The target was an ATP synthase F1 complex delta/epsilon subunit N-terminal domain-containing protein from Candidatus Saccharibacteria.

Target sequence: MVAEDVAPPETEAPAEQAQTHGGKPTVACKVYAPFKVYFEGEAYSVSAVNATGPFDILPKHHNFLCMLVPCNLKIESPDGEKIIKIHRALMHVKANRIVVFMDV

Starting nanobody, numbered sequentially along the chain: EVQLVESGGGLVQPGGSLRLSCAASGFSISDSLVSWVRQAPGKGLEWIGRIYGDFPAGYNPSLQSLVTISRDNSKNTLYLQMNSLRAEDTATYYCARTDLFSEETTYYWGQGTTVTVSS

This is the structural model for those sequences.
């Protein structure tokens, strides 16, 4: 049982509020390097590569922490596709939020 | 309260080696993303690398052959080993902590330790 502070009606896909854009589910996504933010916004999906191969993160994905290998990180957002070249990064997925810390 | 204290700086000859230390208090370095950053006189900040959890250390590719980051969790201390030093490595070296899981990108800095590479 997650400890939600309020009894919201029953729209609850819990945790934080279910995020949608035009009726399509989204996940909050931030991609940054030590001194620069590359992306911060909603995403329909994020695609990347780790040591086991390519994978996708969709909204409401379970908790996930890994290191990314060189790849093109693809973000499908309401504002279009964003591609960020990754040399090496840490990716954390939790509570409908994706954070990517790039090693430059 | 969070504190980071760098030490080990000083004068070193070209080609030499030096190990810097960053003693942390008020948090556990084993649970945090902690970086080394440097600033040469009159220049901007340059990220050297970071350590986080049990993942291998990550490095700025332009510096990775020069440096090694390690830590000693029992002393809550981060280290920066530098080898084959050159005059352009003269800088103030800082350790910095950031909260990887926060929505804000905030760095908590030490006071720095100065390294001078000179004949």
């Amino acid at each position: 049982m997650v400890a939600e502070d309020v009894a919201p009606p029953e729209t609850e896909a819990p945790a934080e509020q279910a995020q949608t854009h035009g009726g399509k589910p989204t996940v909050a996504c931030k991609v940054y390097a030590p001194f620069k933010v590359y992306f911060e916004g909603e995403a329909y999906s994020v695609s990347a590569v780790n040591a086991t191969g390519p994978f996708d993160i969709l909204p409401k994905h379970h908790n996930f922490l890994c290191m990314l290998v060189p790849c093109n990180l693809k973000i499908e957002s309401p504002d279009g596709e964003k591609i960020i070249k990754i040399h090496r990064a840490l990716m954390h997925v939790k509570a409908n939020r994706i954070v990517v810390f790039m090693d430059v | 309260e969070v504190q980071l204290v760098e030490s080990g700086g000083g004068l070193v000859q070209p080609g030499g080696s030096l190990r810097l230390s960053c003693a942390a208090s008020g948090f556990s370095i084993s649970d945090s993303l902690v970086s080394w950053v440097r600033q040469a006189p009159g220049k901007g900040l340059e990220w050297i690398g970071r350590i986080y959890g049990d993942f291998p250390a990550g490095y700025n590719p332009s510096l990775q052959s020069l440096v090694t980051i390690s830590r000693d969790n029992s002393k809550n201390t981060l280290y920066l080993q530098m080898n084959s030093l050159r005059a352009e490595d003269t800088a103030t070296y800082y350790c910095a902590r950031t909260d990887l899981f926060s929505e804000e990108t905030t760095y908590y800095w030490g006071q720095g330790t100065t390294v001078t590479v000179s004949s």

All structures and effects on binding described here came from computation, not from experiment.

The first variant carried L33F in CDR1, where the binder's Leu33 rested against target Phe101. It ranked lower than the starting nanobody, which remained the working design. The new ring reached target Leu90 as well, but binder Trp47 lost its contact with target Phe35, suggesting that the extra bulk disturbed the fit nearby.

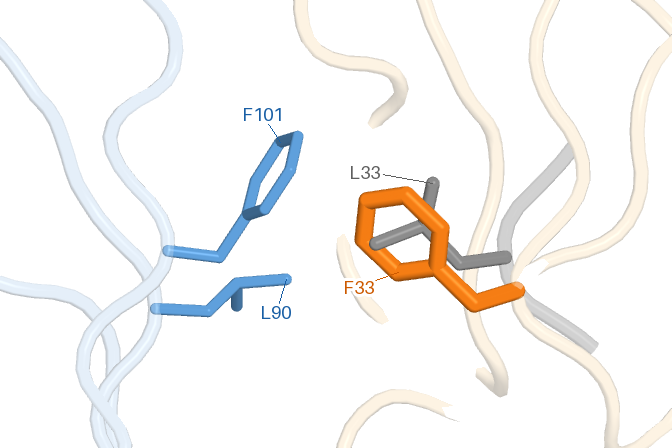
L33F beside target Leu90 and Phe101, with the old side chain in gray, the new one in orange and target residues in blue. The close-ups each come from a single predicted structure, whose polar contacts are dashed; the text follows the consensus of the predictions, so the two can differ.

Y107R replaced a CDR3 tyrosine that lay against target Pro34 and hydrogen-bonded to its backbone. The ranking hardly moved, and tyrosine stayed. Arginine reproduced both interactions, probably because it too offers a hydrogen-bond donor at the end of a long side chain.

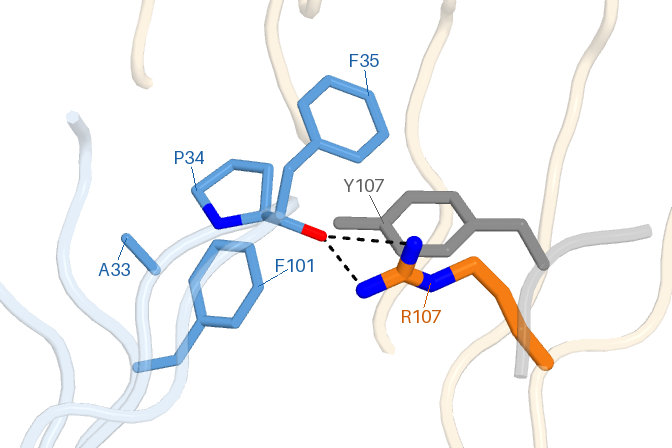
Y107R with target Ala33, Pro34, Phe35 and Phe101.

In CDR2, Y59L changed a tyrosine that only grazed target Asp103 and Val104. Predicted binding was about the same, and the change was not kept. Leucine made no lasting contact with the target, consistent with a peripheral position that had little to lose.

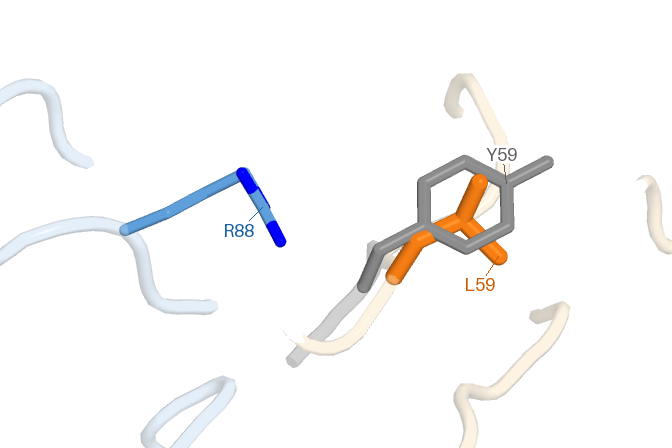
Y59L with target Arg88.

Y52F removed the hydroxyl from a CDR2 tyrosine that sat against target Leu90. This variant ranked level with the working design, which retained Tyr52. Phenylalanine touched target Leu65 as well as Leu90, so the ring alone seemed sufficient for these nonpolar neighbors.

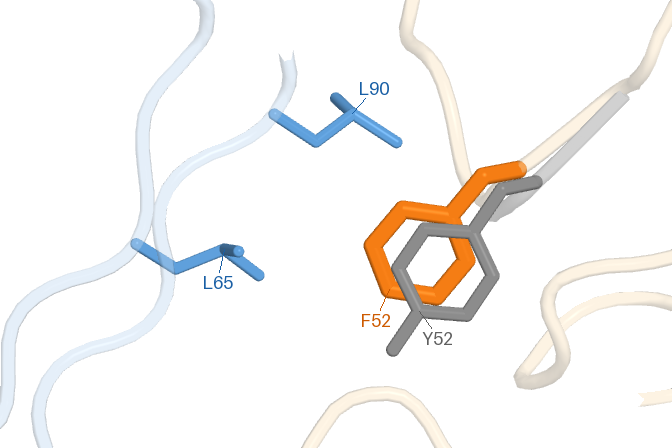
Y52F beside target Leu65 and Leu90.

E103Q neutralized a CDR3 glutamate that formed a salt bridge with target Arg97. The result was neither a better nor a poorer predicted binder, and it was set aside. Glutamine still lay against the arginine. The charge pair apparently added little, as is common when water competes for both partners.

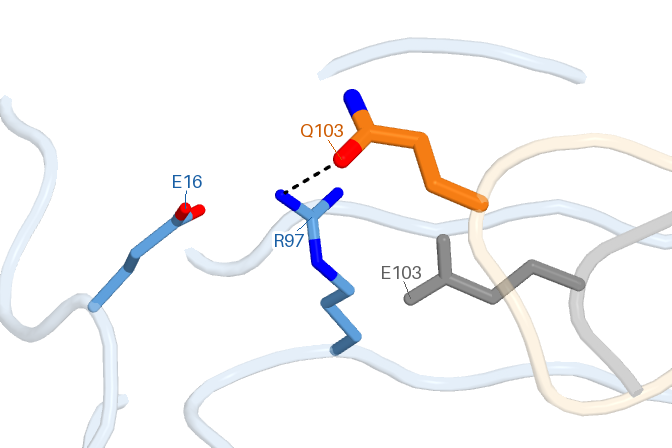
E103Q with target Glu16 and Arg97.

T98L put leucine in place of a CDR3 threonine that had no consistent contact with the target. The variant ranked higher and became the working design. Leu98 nestled against target Tyr32 and Phe101, and the longer, nonpolar side chain probably covered aromatic surface that threonine could not. The surroundings adjusted too: binder Trp47 and Arg50 now touched target Phe101, and binder Tyr52 hydrogen-bonded to target His92, although binder Phe55 drew away from target Leu90.

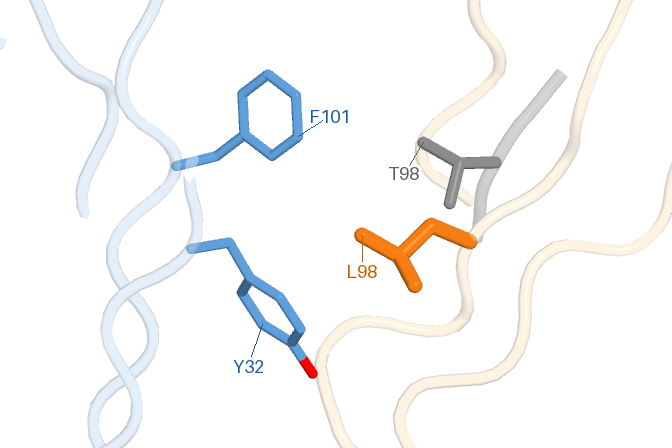
T98L beside target Tyr32 and Phe101.

G58K introduced a long, positive side chain at a CDR2 glycine that just brushed target Asp103. It ranked far lower and was discarded. No reliable complex could be modeled, so the cause was uncertain. Despite the opposite charge nearby, lysine may have lacked room, or the backbone may have needed a shape that glycine adopts more easily.

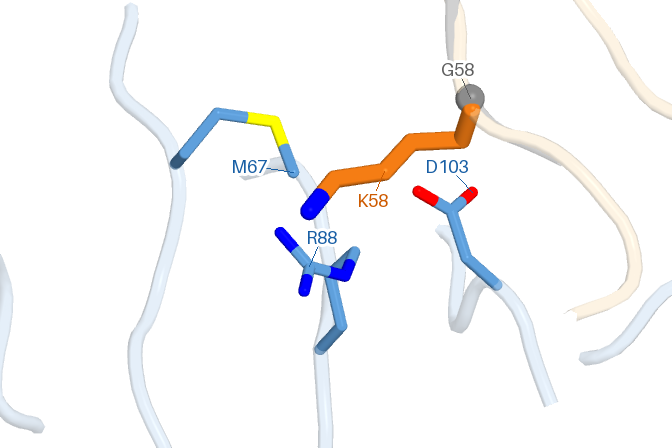
G58K overlaid on the earlier design's pose, with target Met67, Arg88 and Asp103.

T105G removed a CDR3 side chain that hydrogen-bonded to target Lys30 and touched target Tyr32 and Val37. This was a better predicted binder, and Gly105 joined Leu98 in the working design. Glycine only skimmed target Lys30 and Tyr32, so its own contacts did not explain the gain. It may have let the loop settle more comfortably against the target.

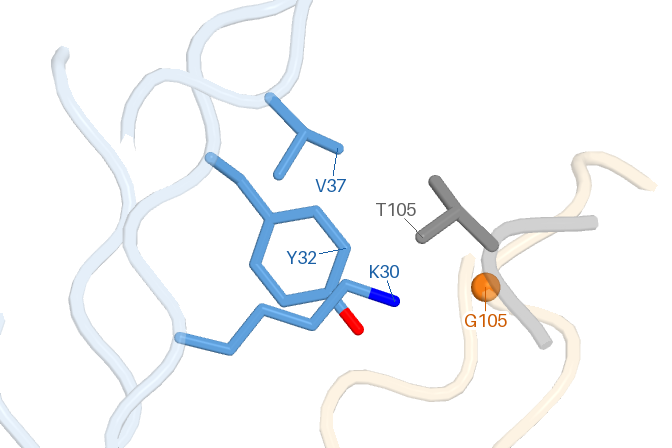
T105G with target Lys30, Tyr32 and Val37.

The next variant combined A57Q in CDR2 with S102M in CDR3. Binder Ala57 had made only glancing contact with target Arg88, as had binder Ser102 with target Lys30 and Tyr32. The pair ranked much lower and was dropped. Neither new side chain engaged the target steadily. Binder Trp47 and Arg50 lost target Phe101, and binder Leu100 lost a backbone hydrogen bond to target Tyr32. The harm seemed indirect and could not be assigned to either change alone.

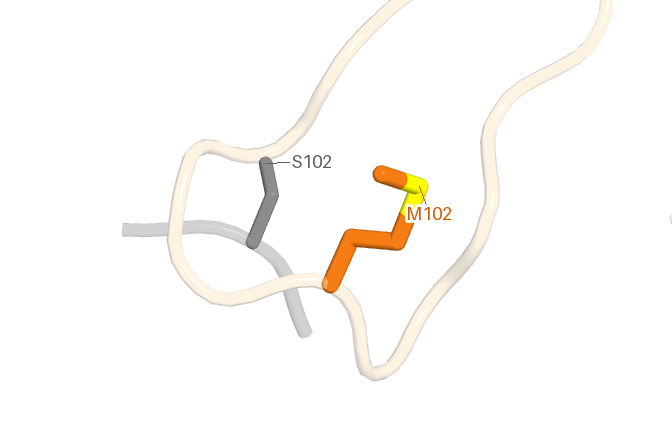
S102M, with no target residue near enough to be shown.

L100Q altered the CDR3 leucine that made that backbone bond and lay among target Tyr32, Val99 and Phe101. A far poorer predicted binder resulted, so leucine stayed. Of those partners glutamine kept only Val99, and the neighboring binder Phe101 lost its backbone hydrogen bond to target Arg97. A polar amide was probably ill suited to this hydrophobic patch, where it would shed water with little compensation.

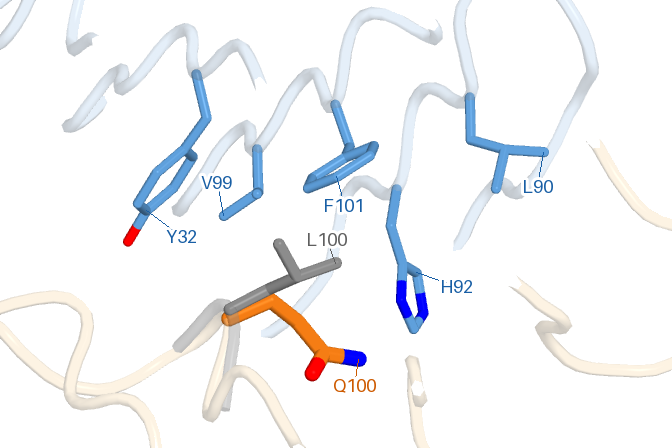
L100Q with target Tyr32, Leu90, His92, Val99 and Phe101.

L33R and F101N were made together. Binder Leu33 had touched target Phe101, while the binder's own Phe101, in CDR3, had spread across target His92, Lys94, Arg97 and Val99. The variant ranked far lower and was not kept. It gave no dependable pose. Replacing hydrophobic side chains with a charged and a polar one plausibly removed important packing, though their separate effects were unknown.

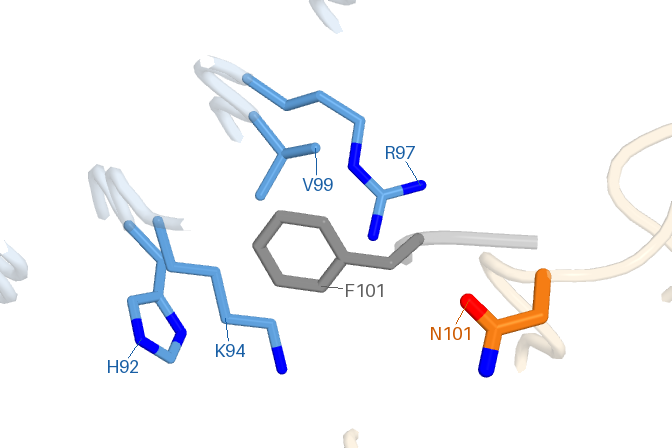
F101N overlaid on the earlier design's pose, with target His92, Lys94, Arg97 and Val99.

L98I exchanged the CDR3 leucine lying against target Tyr32 and Phe101 for its isomer. This made a much poorer predicted binder, and Leu98 was retained. Isoleucine touched target Phe101 but missed Tyr32, and binder Trp47 and Arg50 no longer reached that phenylalanine. Like the original threonine, isoleucine branches at the beta carbon, next to the backbone. Leucine branches farther out, which may be why it could span both rings.

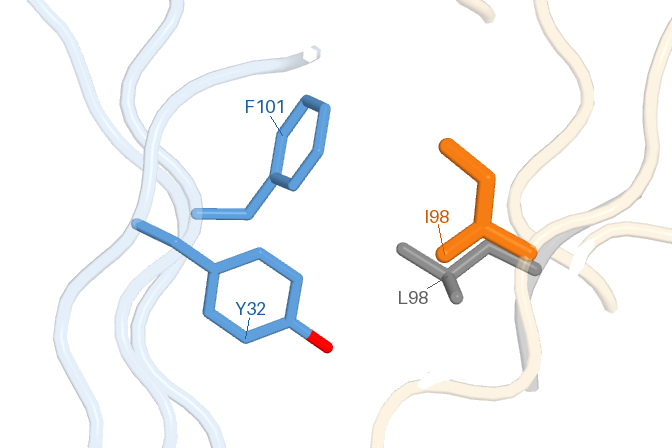
L98I with the old binder overlaid on the new pose, beside target Tyr32 and Phe101.

Another variant paired L33Q with F101V, changing the CDR1 leucine on target Phe101 and the CDR3 ring on target His92, Lys94, Arg97 and Val99. It ranked far below the working design and was rejected, with no trustworthy complex to inspect. Valine is nonpolar but may have been too short to stand in for the ring. The polar glutamine could equally have been responsible.

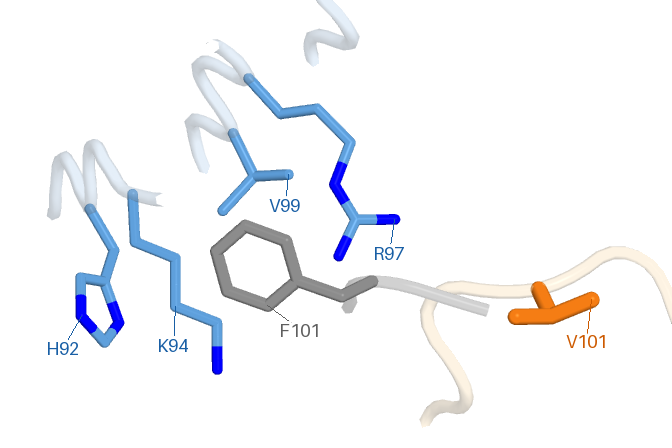
F101V overlaid on the earlier design's pose, with target His92, Lys94, Arg97 and Val99.

G105R placed arginine at the CDR3 glycine that lightly touched target Lys30 and Tyr32. The variant ranked lower, and glycine remained. Arginine lay along target Tyr32, Phe35 and Val37 and hydrogen-bonded to the backbone of target Ala33 and Pro34. However, binder Leu100 lost its backbone bond to target Tyr32, and binder Tyr107 no longer rested on target Pro34. As with threonine, the contacts of a side chain here seemed to come at a cost to the rest of the loop.

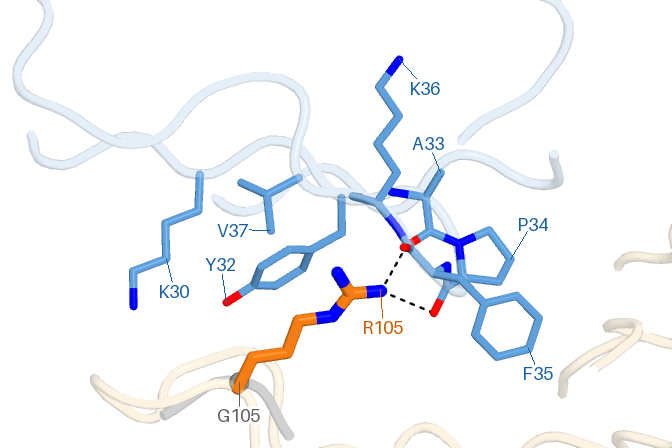
G105R with target Lys30 and the stretch from Tyr32 to Val37.

F55V in CDR2 and E103D in CDR3 shortened two side chains at once. Binder Phe55 had covered target Leu65, Cys66 and Met67, whereas binder Glu103 by now only grazed target Lys30. The combination ranked higher, and both changes entered the working design. Val55 kept the ring's partners and added target Leu90, binder Pro56 met target Met67, and the new aspartate formed a salt bridge with target Arg97. Closer seating of CDR2, the restored charge pair or both could have accounted for the gain.

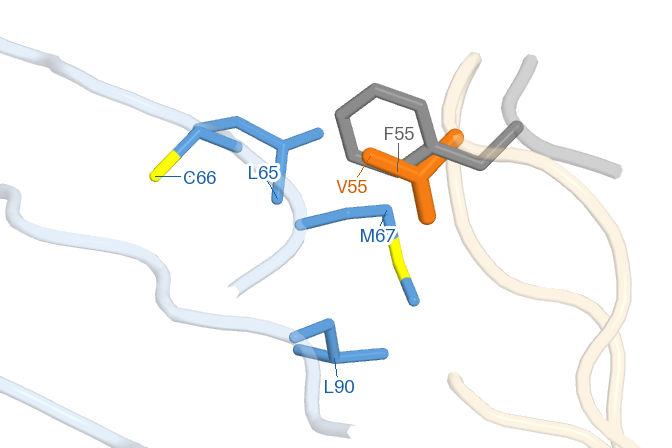
F55V beside target Leu65, Cys66, Met67 and Leu90.

G53Y added an aromatic ring at a CDR2 glycine in faint contact with target Leu65. Its rank was essentially unchanged, and glycine was kept. Tyrosine leaned on target Leu65 and His92, but binder Val55 lost target Cys66 and Leu90, so the gain and the loss may have canceled.

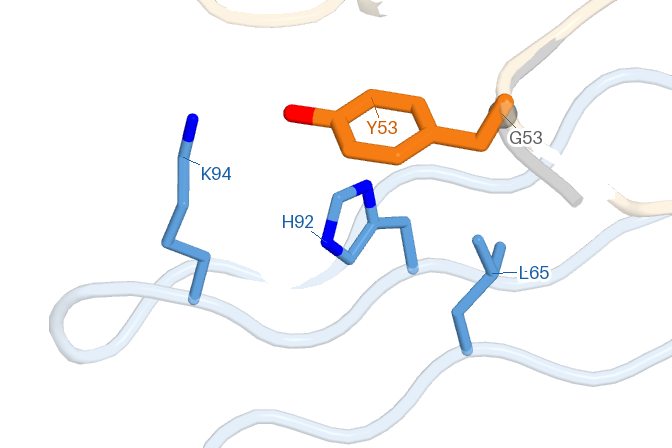
G53Y with target Leu65, His92 and Lys94.

R50M replaced the CDR2 arginine that lay against target Leu90 and Phe101 and formed a salt bridge with target Asp103. The variant was a far poorer predicted binder and was discarded. Its position on the target could not be modeled with confidence. Methionine resembles arginine's nonpolar stem but lacks the charged tip, making the lost salt bridge a likely cause.

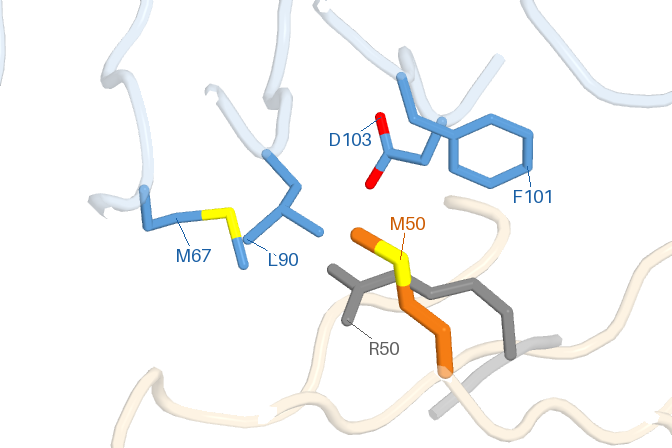
R50M overlaid on the earlier design's pose, with target Met67, Leu90, Phe101 and Asp103.

Y52F was then combined with L100V. Binder Tyr52 now touched target Leu65, Leu90 and His92 and hydrogen-bonded to the histidine, while binder Leu100 held target Tyr32, Val99 and Phe101. Together the changes ranked much lower, and neither was adopted. Phe52 lost the hydrogen bond and target Leu65, and Val100 scarcely reached target Tyr32 and Val99. The shorter valine was a plausible cause, but Y52F had been neutral only before the bond to His92 appeared, so it too may have contributed.

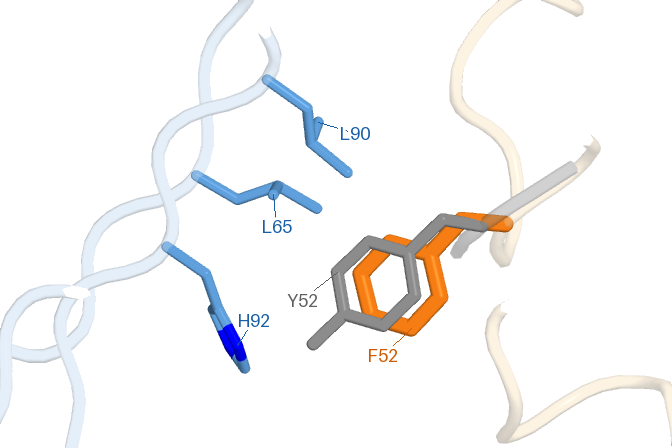
Y52F beside target Leu65, Leu90 and His92.

The best design overall carried F55V, T98L, E103D and T105G. It ranked far higher than the starting nanobody, and its interface was predicted with confidence.

Final sequence: EVQLVESGGGLVQPGGSLRLSCAASGFSISDSLVSWVRQAPGKGLEWIGRIYGDVPAGYNPSLQSLVTISRDNSKNTLYLQMNSLRAEDTATYYCARLDLFSDEGTYYWGQGTTVTVSS

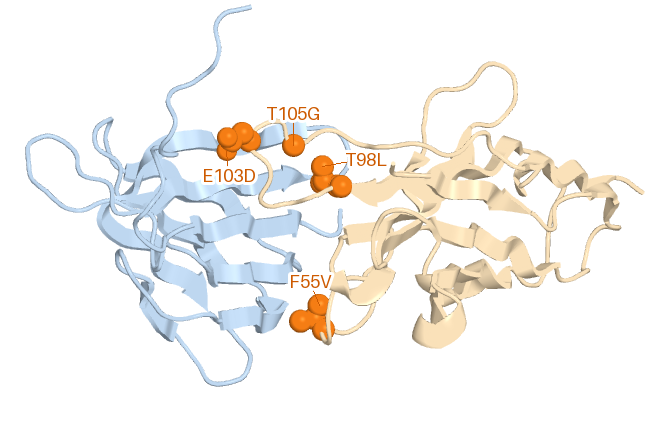
The whole final complex, with the target in pale blue, the binder in pale orange and the side chains that differ from the start as orange spheres.

The predictions favored a binder that covered the target's strands with well-fitted nonpolar side chains. Leucines at binder positions 33, 98 and 100 gathered around target Phe101, with Leu98 and Leu100 also reaching target Tyr32. Binder Phe101 lay across target His92, Lys94, Arg97 and Val99, and binder Tyr52 and Val55 covered the area around target Leu65 and Leu90, although positions 55 and 101 were never changed alone. Framework Val37, Leu45 and Trp47, which went untested, enclosed target Phe35.

Among polar contacts, the predictions most clearly favored binder Arg50 opposite target Asp103. The case for an acid at binder position 103 was weaker, and either tyrosine or arginine served at 107. Glycine was preferred at 58 and 105. The changes to avoid were a polar side chain at 100, beta branching at 98, aromatic bulk at 33 and long side chains at those glycines. New contacts alone did not ensure better predicted binding, particularly when they displaced existing ones around target Tyr32, Pro34 and Phe35.